# A nanobody against a helix-turn-helix protein

The target is a helix-turn-helix protein, or possibly one domain of it: MTSKELIKTLMTEHDITNAEMAKTLGITQAALWDRLNPKKSDNTTVAKLGDMLSVMGYKIMVVPDETPIPEGGYEVGQTDMVG

The starting nanobody, numbered sequentially rather than by an antibody scheme, is: QVQLVESGGALVQPGGSLRLSCAASGFIGSPHAWRWYRQAPGKEREWVAAILKSRSKKTYEDSVKGRFTISRDDARNTVYLQMNSLKPEDTAVYYCAANGLSRDSETGELRLKMHWGQGTQVTVSS

Predicted structure:
């Protein structure tokens, strides 16, 4: 799951509108939509991703690779990975 | 089971003040975010204010900014909405909502979900 896909999924699940997210982040709704555009390269910084996740109550953790996904958690940032 | 209970709604005159409270139970730990919404007769429910646990960031809908203040007390699992300079257009049922960890009653899964209170009536009239 990409970071953009996760953010859109969580916003839908938590009924978080683009308006609230944009206001919390201090950007326009148009800028938010552009940031989440799946056709753009995924250059989202860890800080920006963390800011959006915190609106919905999530945080980013770094763990050893063999660590199981915790209950209620998500794995992010692996594109084109060969498992 | 998660429960949210609002209180403090009343009839007040224009220019008056009210403080709403919302107490939560049933979350694992304290909620990560609290939100207030309101719904006036014949209108859609609208977002009013939010406070995030992270950095205690507060946000407000434009029409209430400067008049309303959201705050939280984690020790009591309670959120407040201080409403000053009230206008007739602030008349609505006010709902609190909170995002917090709990176990889903049907699946048993640990989920971060939004939960809603029952609402408290605020009426601003002379």
């Amino acid at each position: 799951m990409t970071s953009k896909e996760l953010i859109k999924t969580l916003m839908t699940e938590h009924d978080i509108t683009n308006a609230e997210m944009a206001k919390t982040l201090g950007i326009t709704q148009a800028a938010l939509w552009d940031r989440l555009n799946p056709k753009k390269s995924d250059n989202t910084t860890v800080a920006k991703l963390g800011d959006m996740l915190s609106v919905m109550g999530y945080k980013i953790m770094v763990v050893p690779d063999e660590t199981p996904i915790p209950e209620g958690g998500y794995e992010v940032g692996q594109t084109d990975m060969v498992g | 089971q998660v429960q949210l209970v609002e209180s403090g709604g009343a009839l007040v005159q224009p220019g008056g003040s009210l403080r709403l409270s919302c107490a939560a139970s049933g979350f694992i730990g304290s909620p990560h975010a609290w939100r207030w919404y309101r719904q006036a007769p014949g209108k859609e429910r609208e977002w009013v204010a939010a406070i995030l646990k992270s950095r205690s960031k507060k946000t407000y809908e434009d029409s209430v900014k400067g008049r309303f203040t959201i705050s939280r007390d984690d020790a009591r699992n309670t959120v407040y909405l201080q409403m000053n300079s009230l206008k007739p257009e602030d008349t609505a049922v006010y709902y609190c909502a909170a995002n917090g960890l709990s176990r889903d009653s049907e699946t048993g899964e640990l989920r971060l979900k939004m939960h809603w209170g029952q609402g408290t009536q605020v009426t601003v009239s002379s």

Every structure and binding outcome here is a computed prediction, and none has been checked by experiment.

## The CDR1 and CDR3 loops

What does Arg35→Met + Leu112→Tyr do to the starting nanobody? The modelled interaction gets weaker. The pair removes a positive charge from CDR1 and adds an aromatic ring to CDR3. Neither design settles into a reliable position on the target, so there are no contacts to compare, and neither substitution can be blamed alone. The starting sequence remains the parent, the design on which the next round builds.

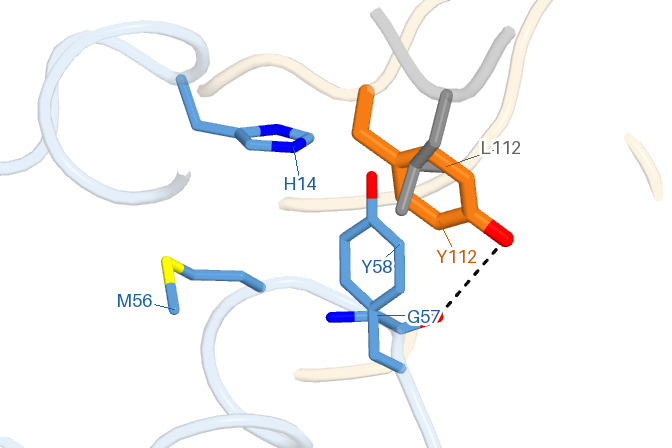
Leu112→Tyr, with the old side chain in gray, the new one in orange, and target His14, Met56, Gly57 and Tyr58 in blue. The close-ups each come from a single predicted structure, whose polar contacts are dashed; the description keeps to bonds found in a majority of the models.

How does Arg103→Tyr, also in CDR3, fare? It comes out behind in the prediction and is dropped. A flexible, charged side chain gives way to a neutral ring, but the nanobody's placement is uncertain with either, leaving the result without a structural explanation.

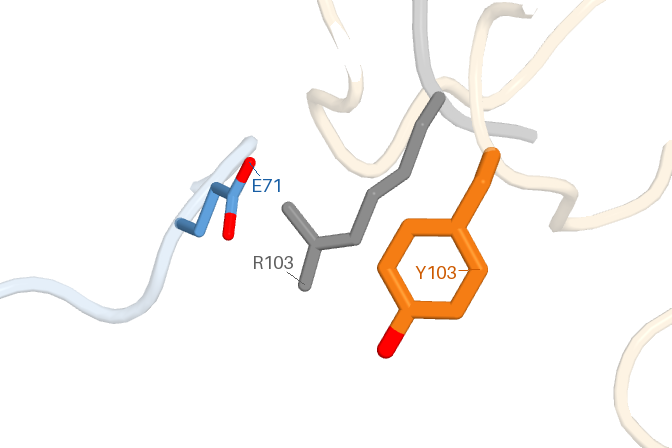
Arg103→Tyr, shown with target Glu71.

What about Met114→Asn, toward the end of CDR3? This is predicted to strengthen binding greatly, and the variant becomes the parent. Where the methionine design has no dependable binding mode, this one docks with Asn114 resting against target His14 and hydrogen bonding to target Asp15. A short amide can donate and accept hydrogen bonds, so it plausibly suits this polar patch better than greasy methionine does.

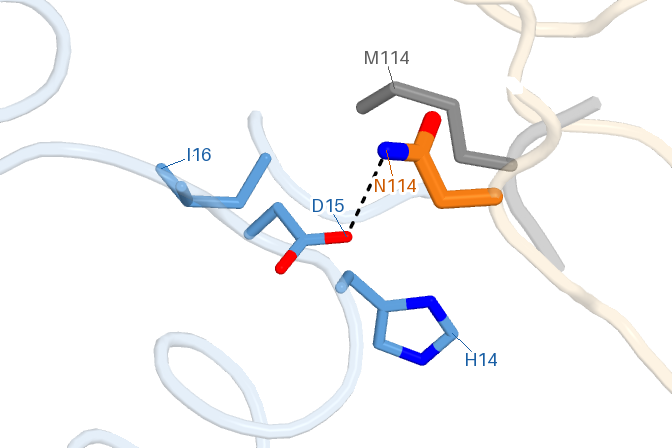
Met114→Asn beside target His14, Asp15 and Ile16.

What happens with Asn99→Gln, near the start of CDR3? The variant falls far behind in the prediction, so Asn99 stays. In the parent, this asparagine hydrogen bonds to target His14. Glutamine offers the same amide one carbon farther out, yet the complex is no longer well defined, which suggests that reach matters here.

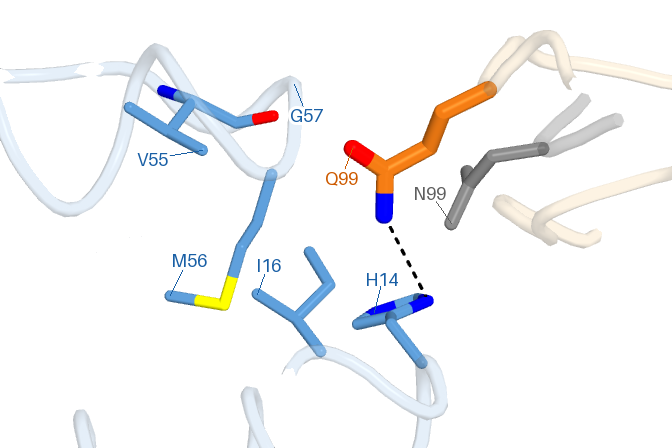
Asn99→Gln with target His14, Ile16, Val55, Met56 and Gly57.

And Arg35→Lys in CDR1? Predicted binding weakens sharply, and the substitution is discarded. The parent's Arg35 lies against target Ile16 and Glu20, forms a salt bridge with that glutamate, and hydrogen bonds to the backbone of target Val55. Lysine keeps the charge, but the docking becomes unreliable. Its single amino group probably cannot span partners the way arginine's broad guanidinium group does.

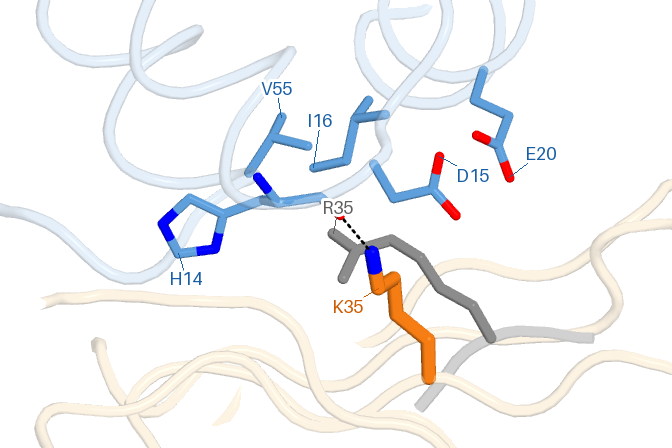
Arg35→Lys among target His14, Asp15, Ile16, Glu20 and Val55.

## CDR2 and its neighboring loops

Does Arg55→Gln in CDR2 change anything? The modelled interaction stays about the same, and the parent keeps its arginine. That side chain only grazes target Asp51, while glutamine finds no lasting partner. Although the charges of arginine and aspartate are complementary, such a fleeting encounter appears to contribute little.

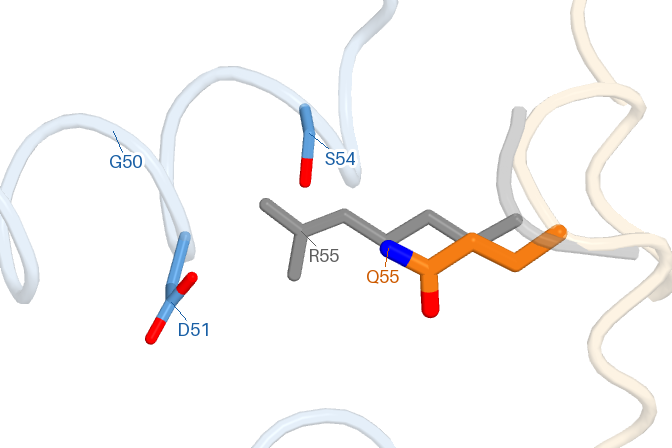
Arg55→Gln with target Gly50, Asp51 and Ser54.

What comes of Lys113→Arg in CDR3? The two designs are roughly level in the prediction, so the substitution is not carried forward. Both side chains are positive, and both merely brush target His14. Arginine's extra hydrogen bonding capacity seems to go unused here.

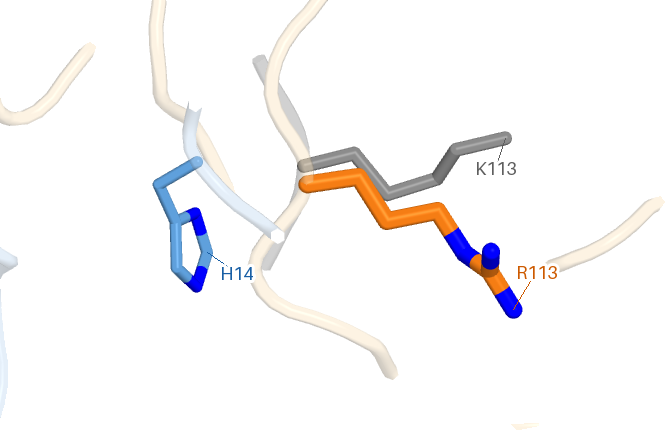
Lys113→Arg near target His14.

How does Trp34→Met + Leu112→Phe compare with the parent? It comes out ahead in the prediction, and both substitutions are kept. Position 34 in CDR1 makes no consistent target contact with either residue. In CDR3, Leu112 sits against target His14, Gly57 and Tyr58, and phenylalanine retains those neighbors while also reaching target Met56. Elsewhere, the nanobody's His32 now touches that methionine, and its Asn99 gains a hydrogen bond to the methionine's backbone. The larger, flat ring may fill this patch better, though an indirect effect of Met34 on loop shape cannot be separated out.

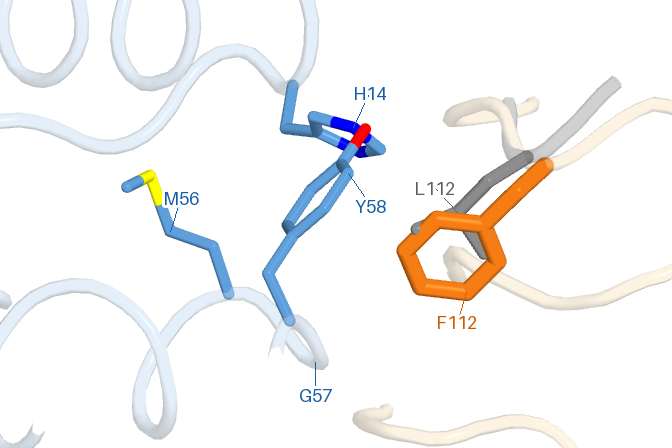
Leu112→Phe with target His14, Met56, Gly57 and Tyr58.

What does the charge reversal Arg111→Glu do in CDR3? The modelled interaction gets much weaker, and arginine is retained. The parent's Arg111 makes only glancing contact with target Glu71, yet the variant has no trustworthy placement. Repulsion between the glutamates is one possible cause, but so light a contact does not by itself explain so large a loss.

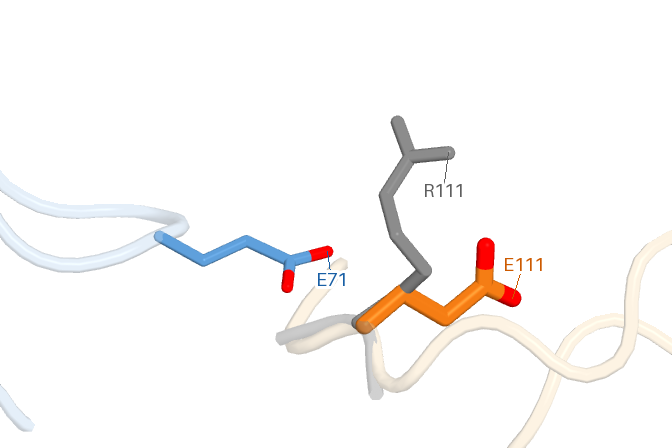
Arg111→Glu laid onto the parent's pose, with target Glu71.

Where does Ile28→Thr in CDR1 lead? Predicted binding strengthens, and Thr28 joins the parent. Neither residue holds a steady contact with the target, so the contacts do not account for the gain. A smaller, more polar side chain might influence how the loop sits, but that is conjecture.

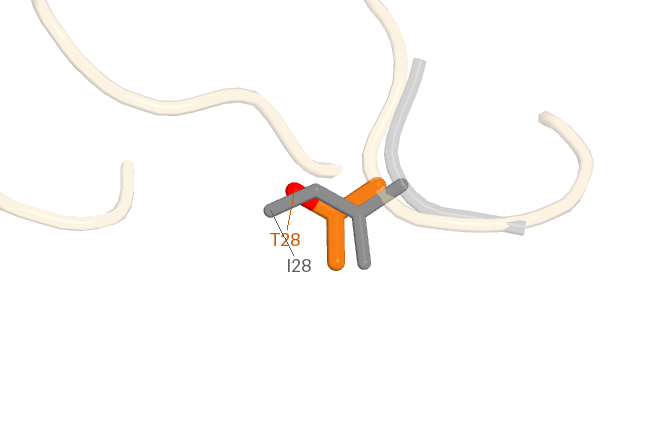
Ile28→Thr, with no target residue close enough to be drawn.

## Facing the target's helices

What is the effect of Ala50→Tyr + Thr59→Leu in CDR2? The pair lands far behind in the prediction and is set aside. In the parent, Ala50 nestles against target Glu20, and Thr59 against target Lys23 and Thr24, all along one helix. With both side chains enlarged, no convincing complex emerges. Crowding is a reasonable guess, although either substitution could be responsible.

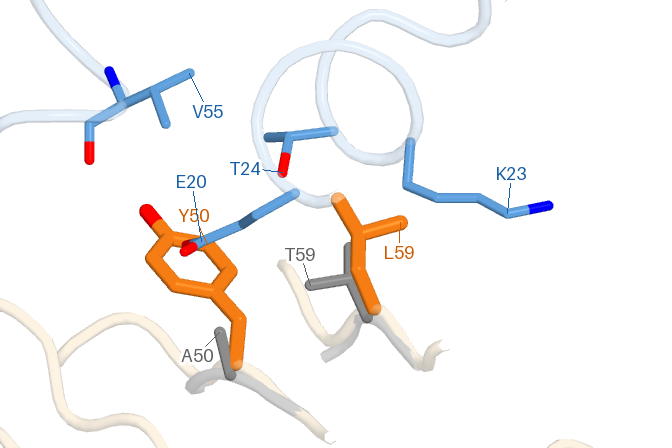
Ala50→Tyr + Thr59→Leu laid onto the parent's pose, with target Glu20, Lys23, Thr24 and Val55.

How about His32→Trp in CDR1? It is predicted to weaken binding, so histidine stays. His32 hydrogen bonds to the backbone of target Ser54, Val55 and Gly57, and lies along target Val55, Met56 and Gly57. Tryptophan keeps only the contact with the glycine. Histidine's compact ring, with its two nitrogens, apparently matches the backbone at this helix end in a way the bulkier indole cannot.

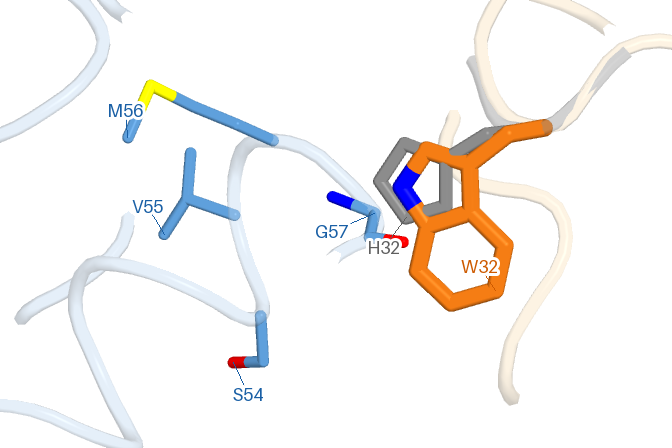
His32→Trp beside target Ser54, Val55, Met56 and Gly57.

## CDR3 around target His14

What does Asn99→Gln do in the current parent? The modelled interaction again gets much weaker, and the parent is unchanged. This time the variant docks: Gln99 preserves the hydrogen bonds to target His14 and the target Met56 backbone, and also presses against that histidine. However, the nanobody's His32 and Phe112 both lose their packing against target Met56. The longer side chain may satisfy its own partners at the cost of displacing its neighbors.

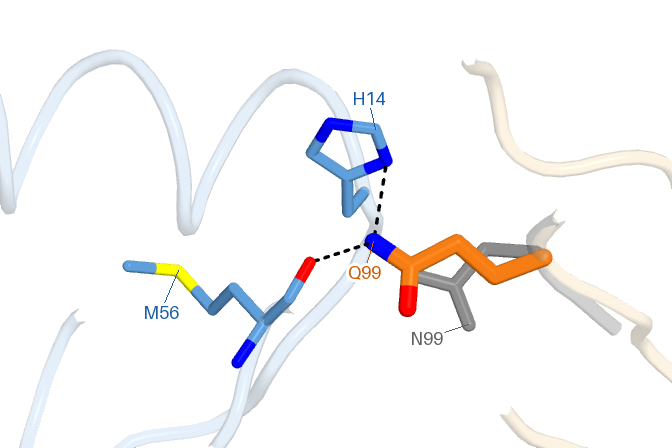
Asn99→Gln with target His14 and Met56.

And the same exchange along the loop, Asn114→Gln? It trails the parent by a wide margin in the prediction and is rejected. Asn114 leans on target His14 and hydrogen bonds both to that residue's backbone and to target Asp15. With glutamine the binding mode becomes uncertain, perhaps because the added carbon carries the amide past those partners.

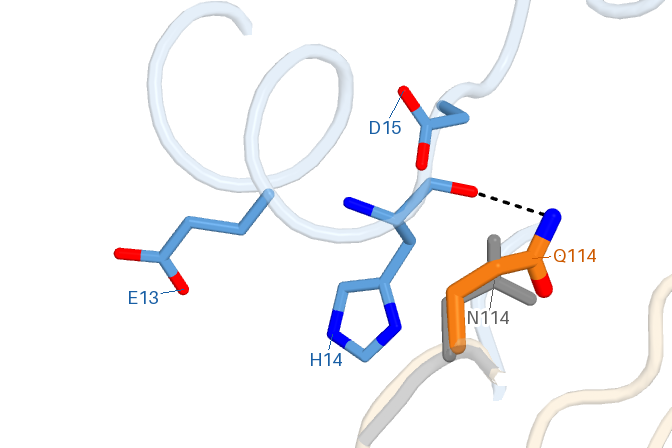
Asn114→Gln near target Glu13, His14 and Asp15.

What if the substitution is Asn114→Tyr? Predicted binding drops steeply, and Asn114 remains. The variant cannot be placed reliably on the target. A bulky ring with a distant hydroxyl seems unable to reproduce the amide's close hydrogen bonds to target His14 and Asp15, consistent with the results for methionine and glutamine.

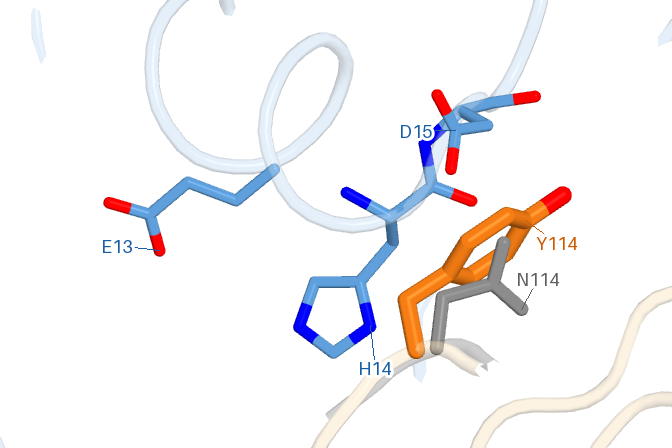
Asn114→Tyr laid onto the parent's pose, with target Glu13, His14 and Asp15.

How does Arg111→Gly + Asn114→Tyr turn out? This pair comes out far behind in the prediction and is not kept. Arg111 has no persistent target contact in this parent, whereas Asn114 engages target His14 and Asp15, and the variant lacks a settled position. Tyrosine alone already causes a large loss, so all that can be said of glycine is that its flexibility brings no rescue.

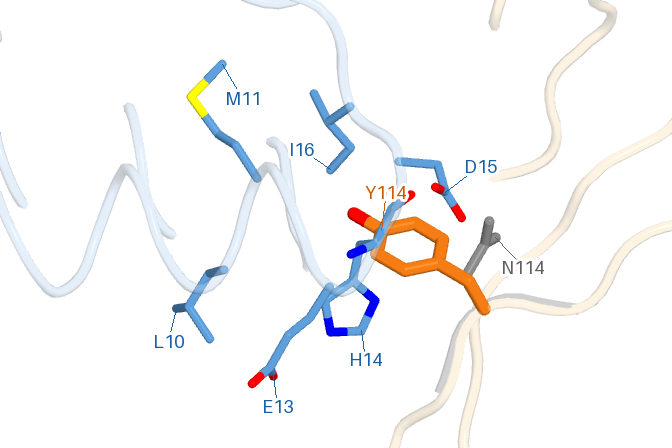
Asn114→Tyr from the paired variant, laid onto the parent's pose, with target residues including Glu13, His14, Asp15 and Ile16.

## Across the three loops

What follows from Thr59→Leu + Glu109→Lys, in CDR2 and CDR3? The modelled interaction weakens greatly, and neither is adopted. The parent's Glu109 sits near the like charge of target Glu71, and Lys109 packs against that glutamate, which looks attractive. But Leu59 touches only target Thr24, giving up threonine's contact with target Lys23. The nanobody's Ala50 also parts from target Glu20, and its Lys57 from target Thr24. Disturbing CDR2 may outweigh any electrostatic benefit, though neither substitution is tested alone.

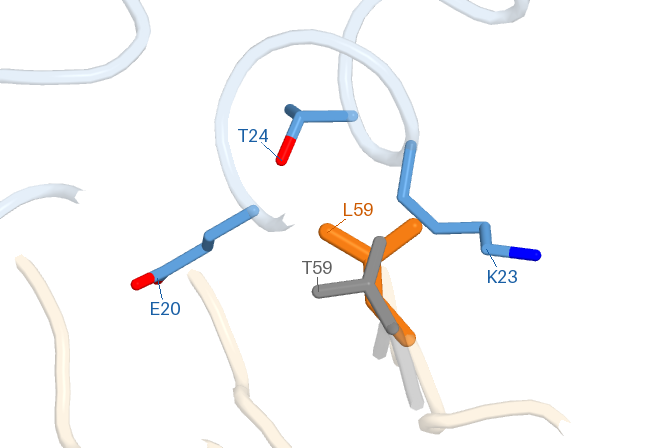
Thr59→Leu with target Glu20, Lys23 and Thr24.

What does His32→Leu + Arg35→His do in CDR1? It is predicted to weaken binding severely, and the parent stands. Leucine's side chain cannot make His32's hydrogen bonds to the target backbone. Histidine, shorter than arginine and mostly neutral, is unlikely to replace Arg35's salt bridge with target Glu20. No reliable docking remains, and the blame cannot be divided between the two.

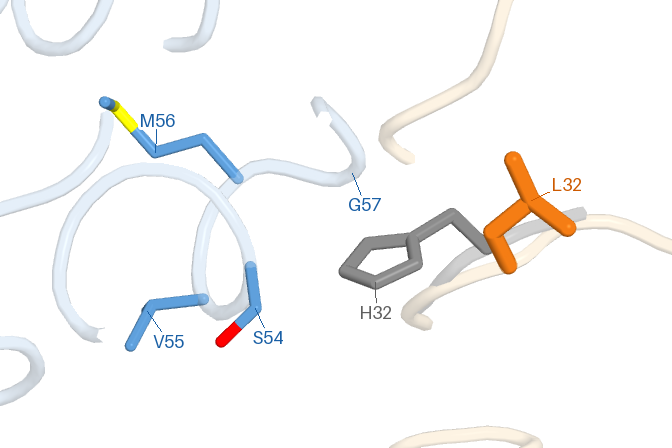
His32→Leu laid onto the parent's pose, with target Ser54, Val55, Met56 and Gly57.

## The whole interface

The best design carries Ile28→Thr + Trp34→Met + Leu112→Phe + Met114→Asn. It finishes far ahead of the start in the prediction, with an interface modelled at moderate confidence.

Its sequence is: QVQLVESGGALVQPGGSLRLSCAASGFTGSPHAMRWYRQAPGKEREWVAAILKSRSKKTYEDSVKGRFTISRDDARNTVYLQMNSLKPEDTAVYYCAANGLSRDSETGELRFKNHWGQGTQVTVSS

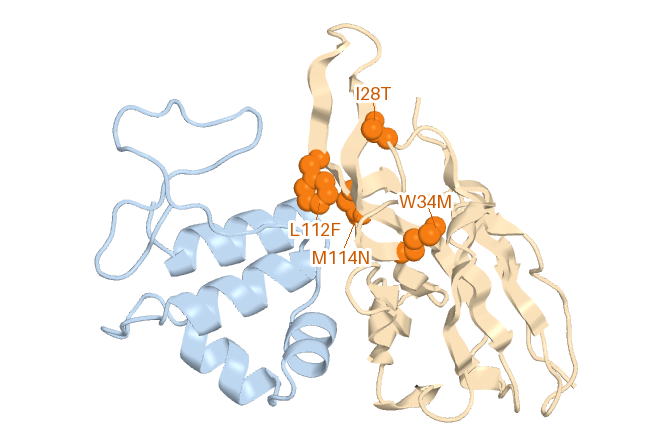
The final complex, with the target in pale blue, the nanobody in pale orange, and side chains that differ from the start as orange spheres.

The predictions favor polar side chains of closely matched length and shape. The nanobody's Asn99 and Asn114 supply short amides around target His14 and Asp15. Its Arg35 links target Glu20 to the target Val55 backbone, and its His32 hydrogen bonds along the backbone from target Ser54 to Gly57. Beside these, Phe112 lays a hydrophobic ring against target His14 and Met56 through Tyr58, although its benefit is seen only together with Met34. Thr28 is also preferred, without any steady contact.

The framework contributes through positions that no round varies. Trp47 covers target Thr17, Ala19, Glu20 and Lys23, Asp62 forms a salt bridge with that lysine, and Tyr37 and Trp116 hydrogen bond to target Asp15, the former through its backbone.

The predictions argue against lengthening either asparagine, replacing Arg35 with lysine, putting tryptophan at 32 or placing glutamate at 111. More tentatively, since the evidence comes from paired substitutions, they favor keeping the nanobody's positions 50 and 59 small where CDR2 meets the target helix.